Mutations in a minibinder against a SUI1 domain-containing protein

The target is a SUI1 domain-containing protein from Bacteroidales, possibly a single domain of it, with this sequence: MADWKKRLGVLYSTNPDFDYERTDSSQSIETLPEERQELRISISRRHRAGKEVSLITGFVGSEGSLEELGKLLKQRCGVGGAVKQGEIIIQGDQRDKLLEILLSLGYKRTRKA

Its site spans helices (Trp4, Arg7, Lys74), strands (Ala82, Lys84, Ile89) and loops (Arg46 to Ala49, Gly78 to Gly80), and is approached by a 65-residue helical minibinder. All structures and binding effects here are computed, not measured.

The binder starts as: SKPMIRAILEKTFLKIRKIKMKKFKRLAKLAAGGDEKAKKQAKEAKQDIKDLVFEFILELDELDQ

Folding the sequences together gives this model.
Amino acid sequence: MADWKKRLGVLYSTNPDFDYERTDSSQSIETLPEERQELRISISRRHRAGKEVSLITGFVGSEGSLEELGKLLKQRCGVGGAVKQGEIIIQGDQRDKLLEILLSLGYKRTRKA
Amino acid sequence: SKPMIRAILEKTFLKIRKIKMKKFKRLAKLAAGGDEKAKKQAKEAKQDIKDLVFEFILELDELDQ
Repeated sequence: MADWKKRLGVLYSTNPDFDYERTDSSQSIETLPEERQELRISISRRHRAGKEVSLITGFVGSEGSLEELGKLLKQRCGVGGAVKQGEIIIQGDQRDKLLEILLSLGYKRTRKA
Repeated sequence: SKPMIRAILEKTFLKIRKIKMKKFKRLAKLAAGGDEKAKKQAKEAKQDIKDLVFEFILELDELDQ
């Protein structure tokens, strides 16, 4: 008897599991107003094929607020990006553009690092 | 093994990119026909593809560490 369903055990692990624990704790952090955020824009060159990424660090607030800011920045820069580990990662060297956008949004304490 | 993991990542990336591109092309056609909801959805679908490509590159970089 071929047991191909056991080979797809990954699919089984997702079926009955409502993981309540992942939904409740980290979303309670209060997001600072834009003018209180001390964002820093830096560049990283450790990525594949000599490609650069711009990093935005120093955000204090909920994960959802950070993801919204990341989405806005990606769209305004017209490039790909990600939100990971409390940071926004933007494809390429976008530091000047990011500074302009963040200042226009009221993040007046934003600095290039 | 890193070569095997890389091959799986590339194969998975290409499959997902194809699905997202098909979605984008469908929405772009509707948007060209004047569907305002599809215009917004096409912009979002295009951004999804940009993010997928960027995230794939980040995953390859982590693998090479």

Each design is compared with the baseline, the best design so far.

Design 1 combines R17H and D51N. Binder Arg17 has no steady target contact, while Asp51 forms a salt bridge with target Lys74 and a hydrogen bond to the target Gly81 backbone. Predicted binding is stronger, and both mutations enter the baseline. Asn51 keeps the hydrogen bond and still rests against Lys74, so the charge appears dispensable, although neither mutation is tested alone.

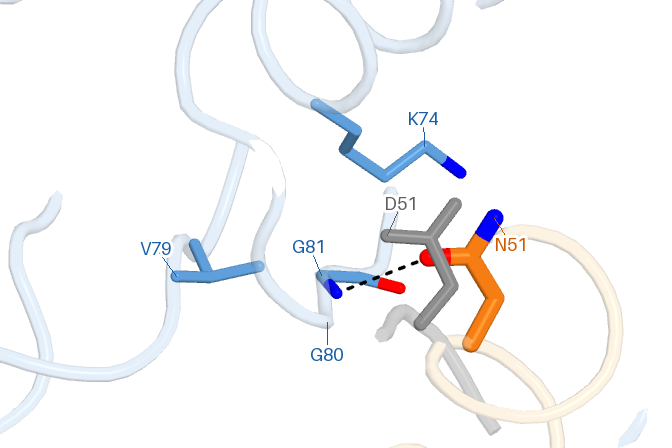
D51N beside target Lys74 and Gly81, with the old side chain gray, the new one orange and target residues blue. Each close-up shows one of several predicted models, with close polar atoms joined by dashes; only those that persist from model to model count as bonds in the text.

Design 2 carries L9K and K50L. Binder Leu9 lies against target Trp4 and Leu8, and binder Lys50 hydrogen-bonds to the target Gly78 backbone. Predicted binding is greatly diminished, with no reliable pose. Charging a hydrophobic contact or removing the hydrogen bond donor could be responsible.

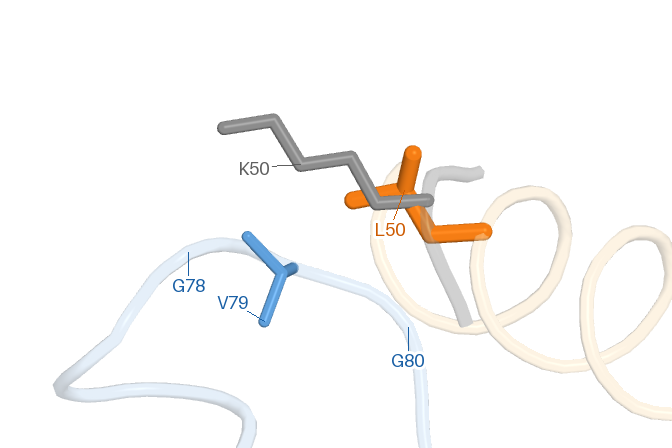
K50L beside target Gly78 and Val79.

Design 3 pairs N51S with D61R. Binder Asn51 bonds to target Gly81, while binder Asp61 bonds to target His47 and pairs with target Arg48. Against the baseline, a far poorer binder is predicted, its placement uncertain. Arginine may repel Arg48, and serine may fall short of Gly81.

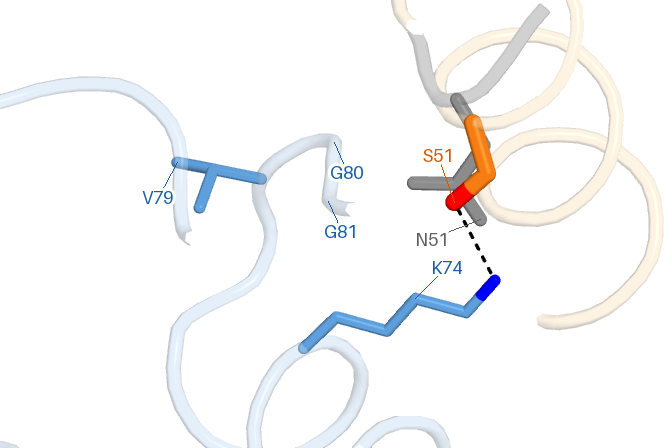
N51S beside target Lys74 and Gly81.

Design 4 introduces Q47N, shortening a glutamine that hydrogen-bonds to the target Val79 backbone. Computed affinity falls sharply, and no dependable pose emerges. The amide probably needs glutamine's full reach.

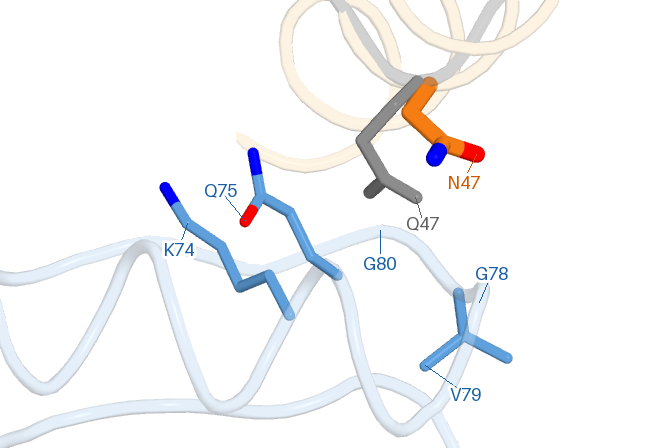
Q47N overlaid on the earlier pose, near target Gln75 and Val79.

Design 5 combines L58F and E59M. Binder Leu58 touches target His47, and binder Glu59 touches target Trp4 and pairs with target Arg7. The mutations are predicted to lower affinity greatly, leaving the complex unresolved. A bulky ring or a lost salt bridge might explain this.

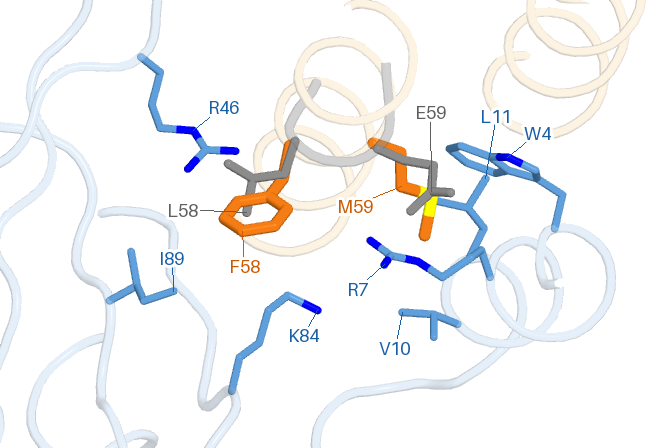
E59M and L58F near target Trp4, Arg7 and Arg46.

Design 6 makes N51Y, replacing the asparagine that contacts target Lys74 and Gly81. The modelled binder becomes much less sticky toward the target and has no convincing pose. Tyrosine is probably too large to sit so close to the target backbone.

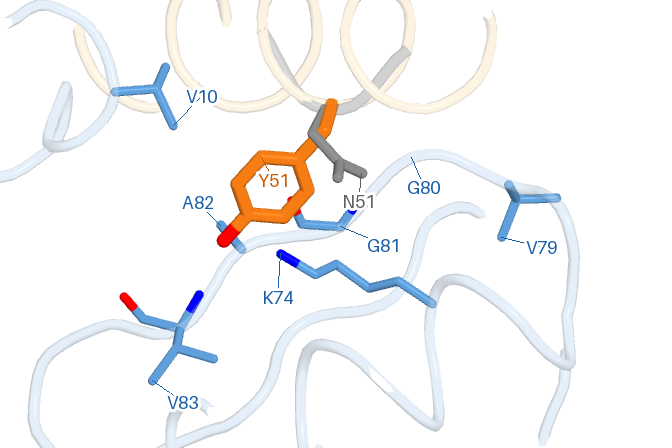
N51Y overlaid on the earlier pose, near target Lys74 and Gly81.

Design 7 introduces I57L, where isoleucine rests against target Arg48. Predicted binding is much stronger, and the mutation joins the baseline. The pose shifts: Leu57 touches target Arg48 and Ala49, binder Phe54 gains Ala49, and binder Leu58 gains target Arg46 and Ala49. Moving the side-chain branch outward likely lets the helix settle more closely against this loop.

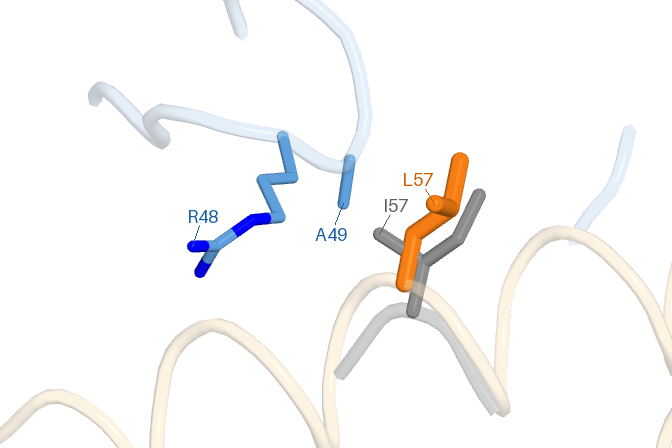
I57L beside target Arg48 and Ala49.

Design 8 carries L58G, removing the side chain that meets target Arg46 and Ala49. Predicted binding is greatly diminished, with no reliable placement. Glycine offers little to pack against and may also loosen the helix.

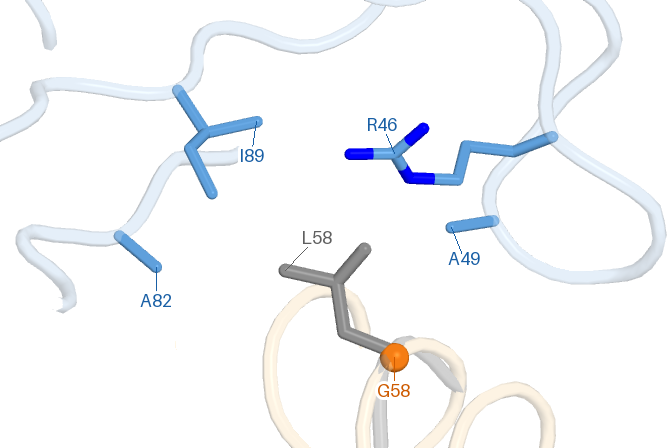
L58G overlaid on the earlier pose, near target Arg46 and Ala49.

Design 9 pairs M4Q with E55D. Binder Met4 has no steady contact, and Glu55 only grazes target Trp4, Lys5, Gly81 and Ala82. A far poorer binder than the baseline is predicted. Gln4 stays out of contact and Asp55 gains a salt bridge to target Lys84, so the contacts do not explain the loss.

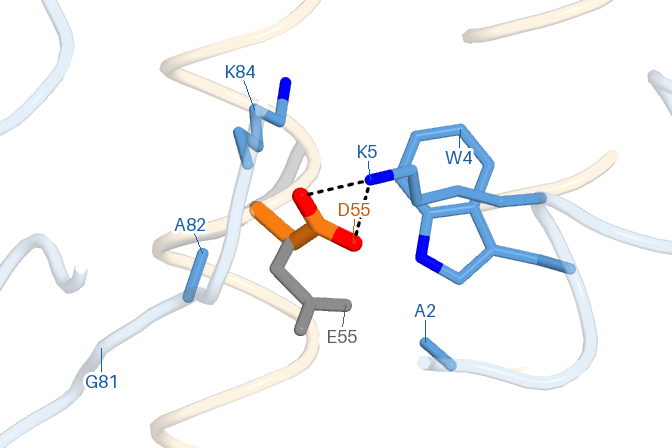
E55D near target Lys5, Ala82 and Lys84.

Design 10 combines E55L, at that lightly engaged glutamate, with F56M, where phenylalanine leans on target Trp4. Computed affinity falls steeply. In a shifted pose, Leu55 meets target Val10 and Ala82, Met56 merely brushes target Leu11, and the binder's first helix gains contacts. These gains may not repay the lost aromatic packing.

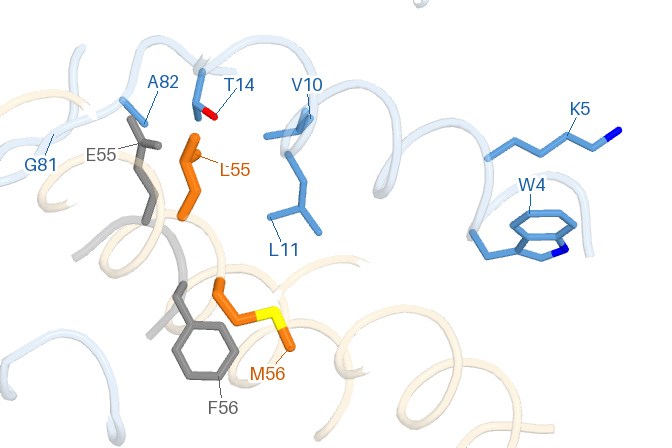
E55L and F56M near target Trp4, Val10, Leu11 and Ala82.

Design 11 carries Q47W and D64Y. Binder Gln47 touches target Gln75 and bonds to target Val79, while binder Asp64 pairs with target Arg48. The mutations are expected to lower affinity greatly, and the pose is uncertain. Both replace a polar partner with a large ring, so either could be responsible.

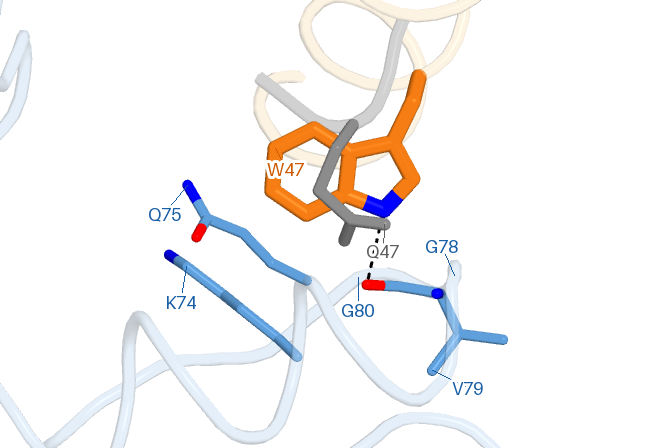
Q47W near target Gln75 and Val79.

Design 12 pairs Q47M, at the same glutamine, with E59S, where glutamate forms salt bridges to target Lys5 and Lys84. The modelled binder is much less sticky. The pose moves, Met47 touches target Gly78, Ser59 grazes target Arg7, and binder Phe54 loses target Ala82. The original polar contacts may hold the helix in register.

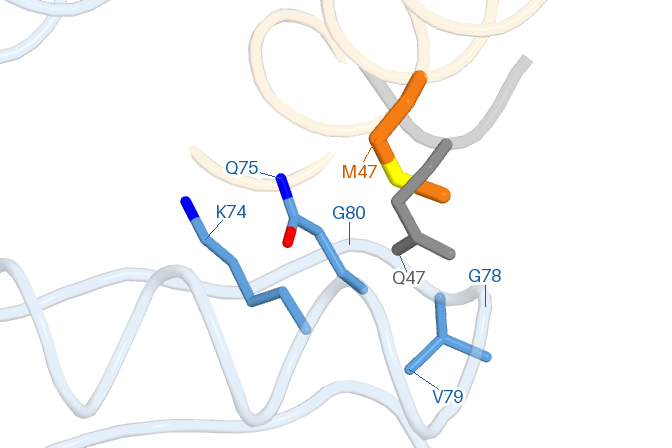
Q47M near target Gly78 and Val79.

Design 13 makes Q47R alone, again replacing the partner of target Gln75 and Val79. Predicted binding is much weaker. Arg47 finds no steady contact, binder Lys50 loses its bond to target Gly78, and binder Phe54 loses target Ala82 and Ile89, despite new first-helix contacts. Glutamine's combination of length and amide seems to position its neighbors.

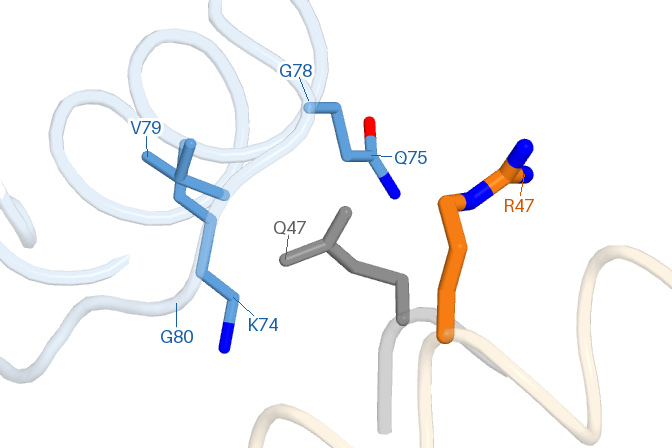
Q47R near target Lys74, Gln75 and Val79.

Design 14 combines I8V and T12M. Both original residues skim target Leu8, and binder Thr12 also skims target Trp4. Predicted binding is roughly preserved, and the baseline stays. Val8 has no steady contact, while Met12 settles against Trp4 and Leu8 without evident net benefit.

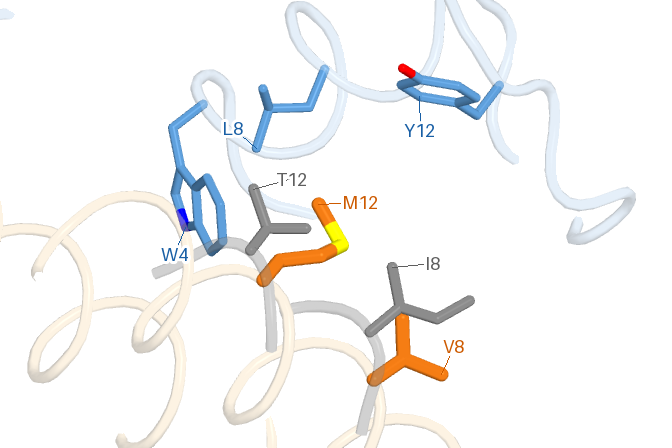
T12M and I8V near target Trp4 and Leu8.

Design 15 pairs I8V with L60W. Binder Ile8 skims target Leu8, and binder Leu60 meets target Arg48 through packing and a backbone hydrogen bond. An essentially unchanged binder is predicted, and neither mutation is kept. Neither new residue makes steady contact, but binder Phe54 and Leu58 now reach Arg48, which may compensate.

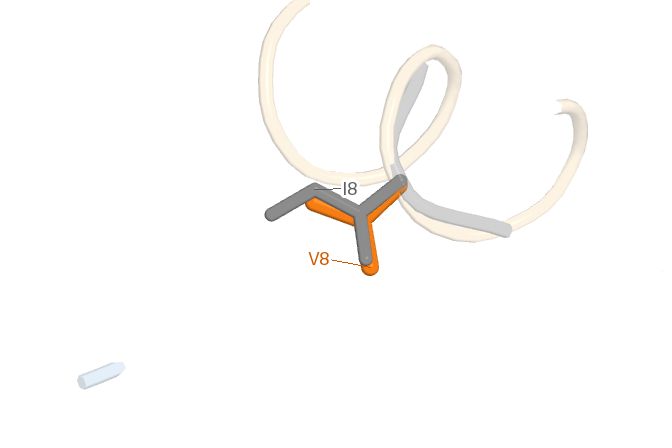
I8V with the old binder overlaid on the new pose and no target residue close enough to draw.

Design 16 carries I16V and E59A. Binder Ile16 touches target Trp4, and binder Glu59 pairs with target Lys5 and Lys84. Computed affinity falls sharply. Val16 now meets target Tyr12, and Ala59 meets target Arg7. The lost charge is a plausible cause, although Glu59 is never mutated alone.

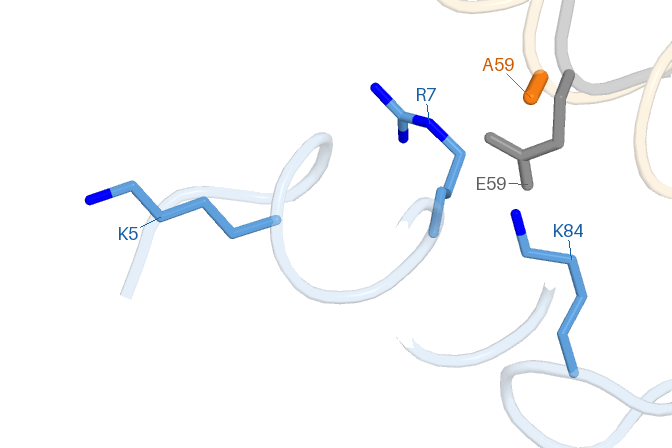
E59A near target Lys5, Arg7 and Lys84.

Design 17 introduces L52N, where leucine lies against target Trp4. In the model, this probably leaves affinity about the same, and it is not kept. Asn52 only brushes target Arg7, but binder Ile5 picks up Trp4, perhaps offsetting the loss.

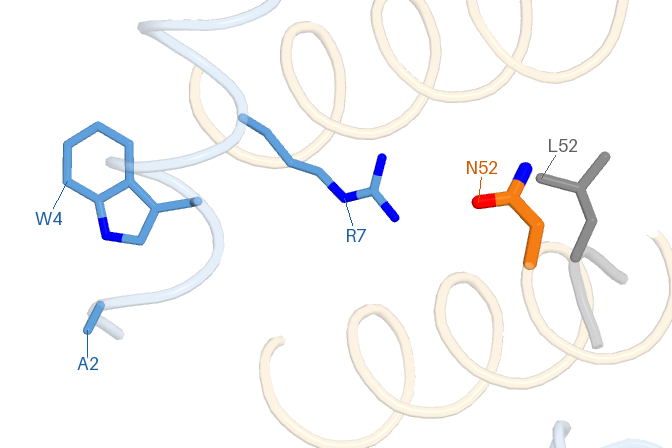
L52N near target Trp4 and Arg7.

Design 18 combines I16K and L30K. Binder Ile16 touches target Trp4, while binder Leu30 has no steady contact. The modelled binder becomes stickier, and both mutations are kept. Neither lysine steadily touches the target, so direct contacts do not explain the gain.

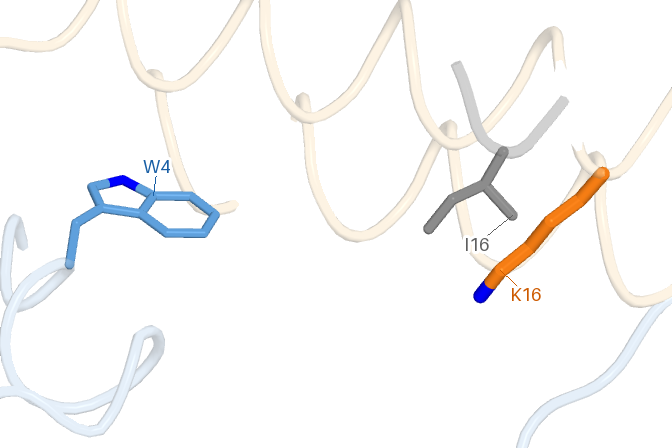
I16K near target Trp4.

Design 18 is the best overall, carrying I16K, R17H, L30K, D51N and I57L. It is predicted to bind far better than the start, with a confidently modelled interface. Its sequence is: SKPMIRAILEKTFLKKHKIKMKKFKRLAKKAAGGDEKAKKQAKEAKQDIKNLVFEFLLELDELDQ

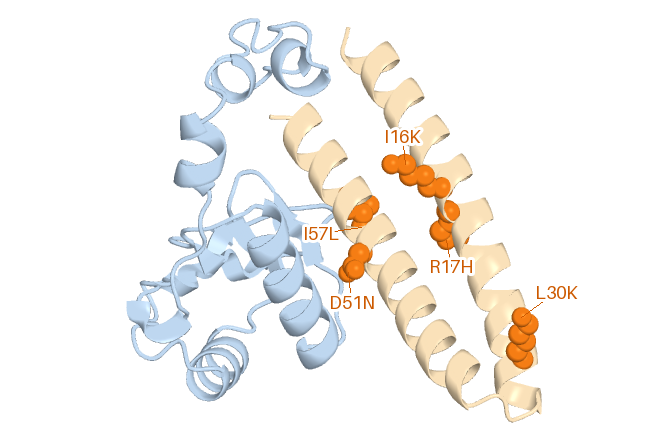
The final complex, with the target pale blue, the binder pale orange and mutated side chains as orange spheres.

The predictions favor an interface carried by the binder's second helix. At one end, Gln47, Lys50 and Asn51 hydrogen-bond to the backbone of target Val79, Gly78 and Gly81, respectively. In the middle, the aromatic binder Phe54, never mutated here, covers a patch including target Val53, Ala82 and Ile89, and leucines suit binder positions 57 and 58 beside target Ala49. At the other end, the binder's acidic Asp61 and Asp64 pair with target Arg48, and its Glu62 with target Arg7 and Lys84.

The predictions disfavor shortening or charging binder Gln47, placing a large ring at position 51, and stripping the side chain from position 58. Paired mutations also argue, less directly, against replacing binder Lys50, Phe56 or the acids at 55, 59, 61 and 64. Binder positions 8, 12, 52 and 60 appear to tolerate the mutations tried.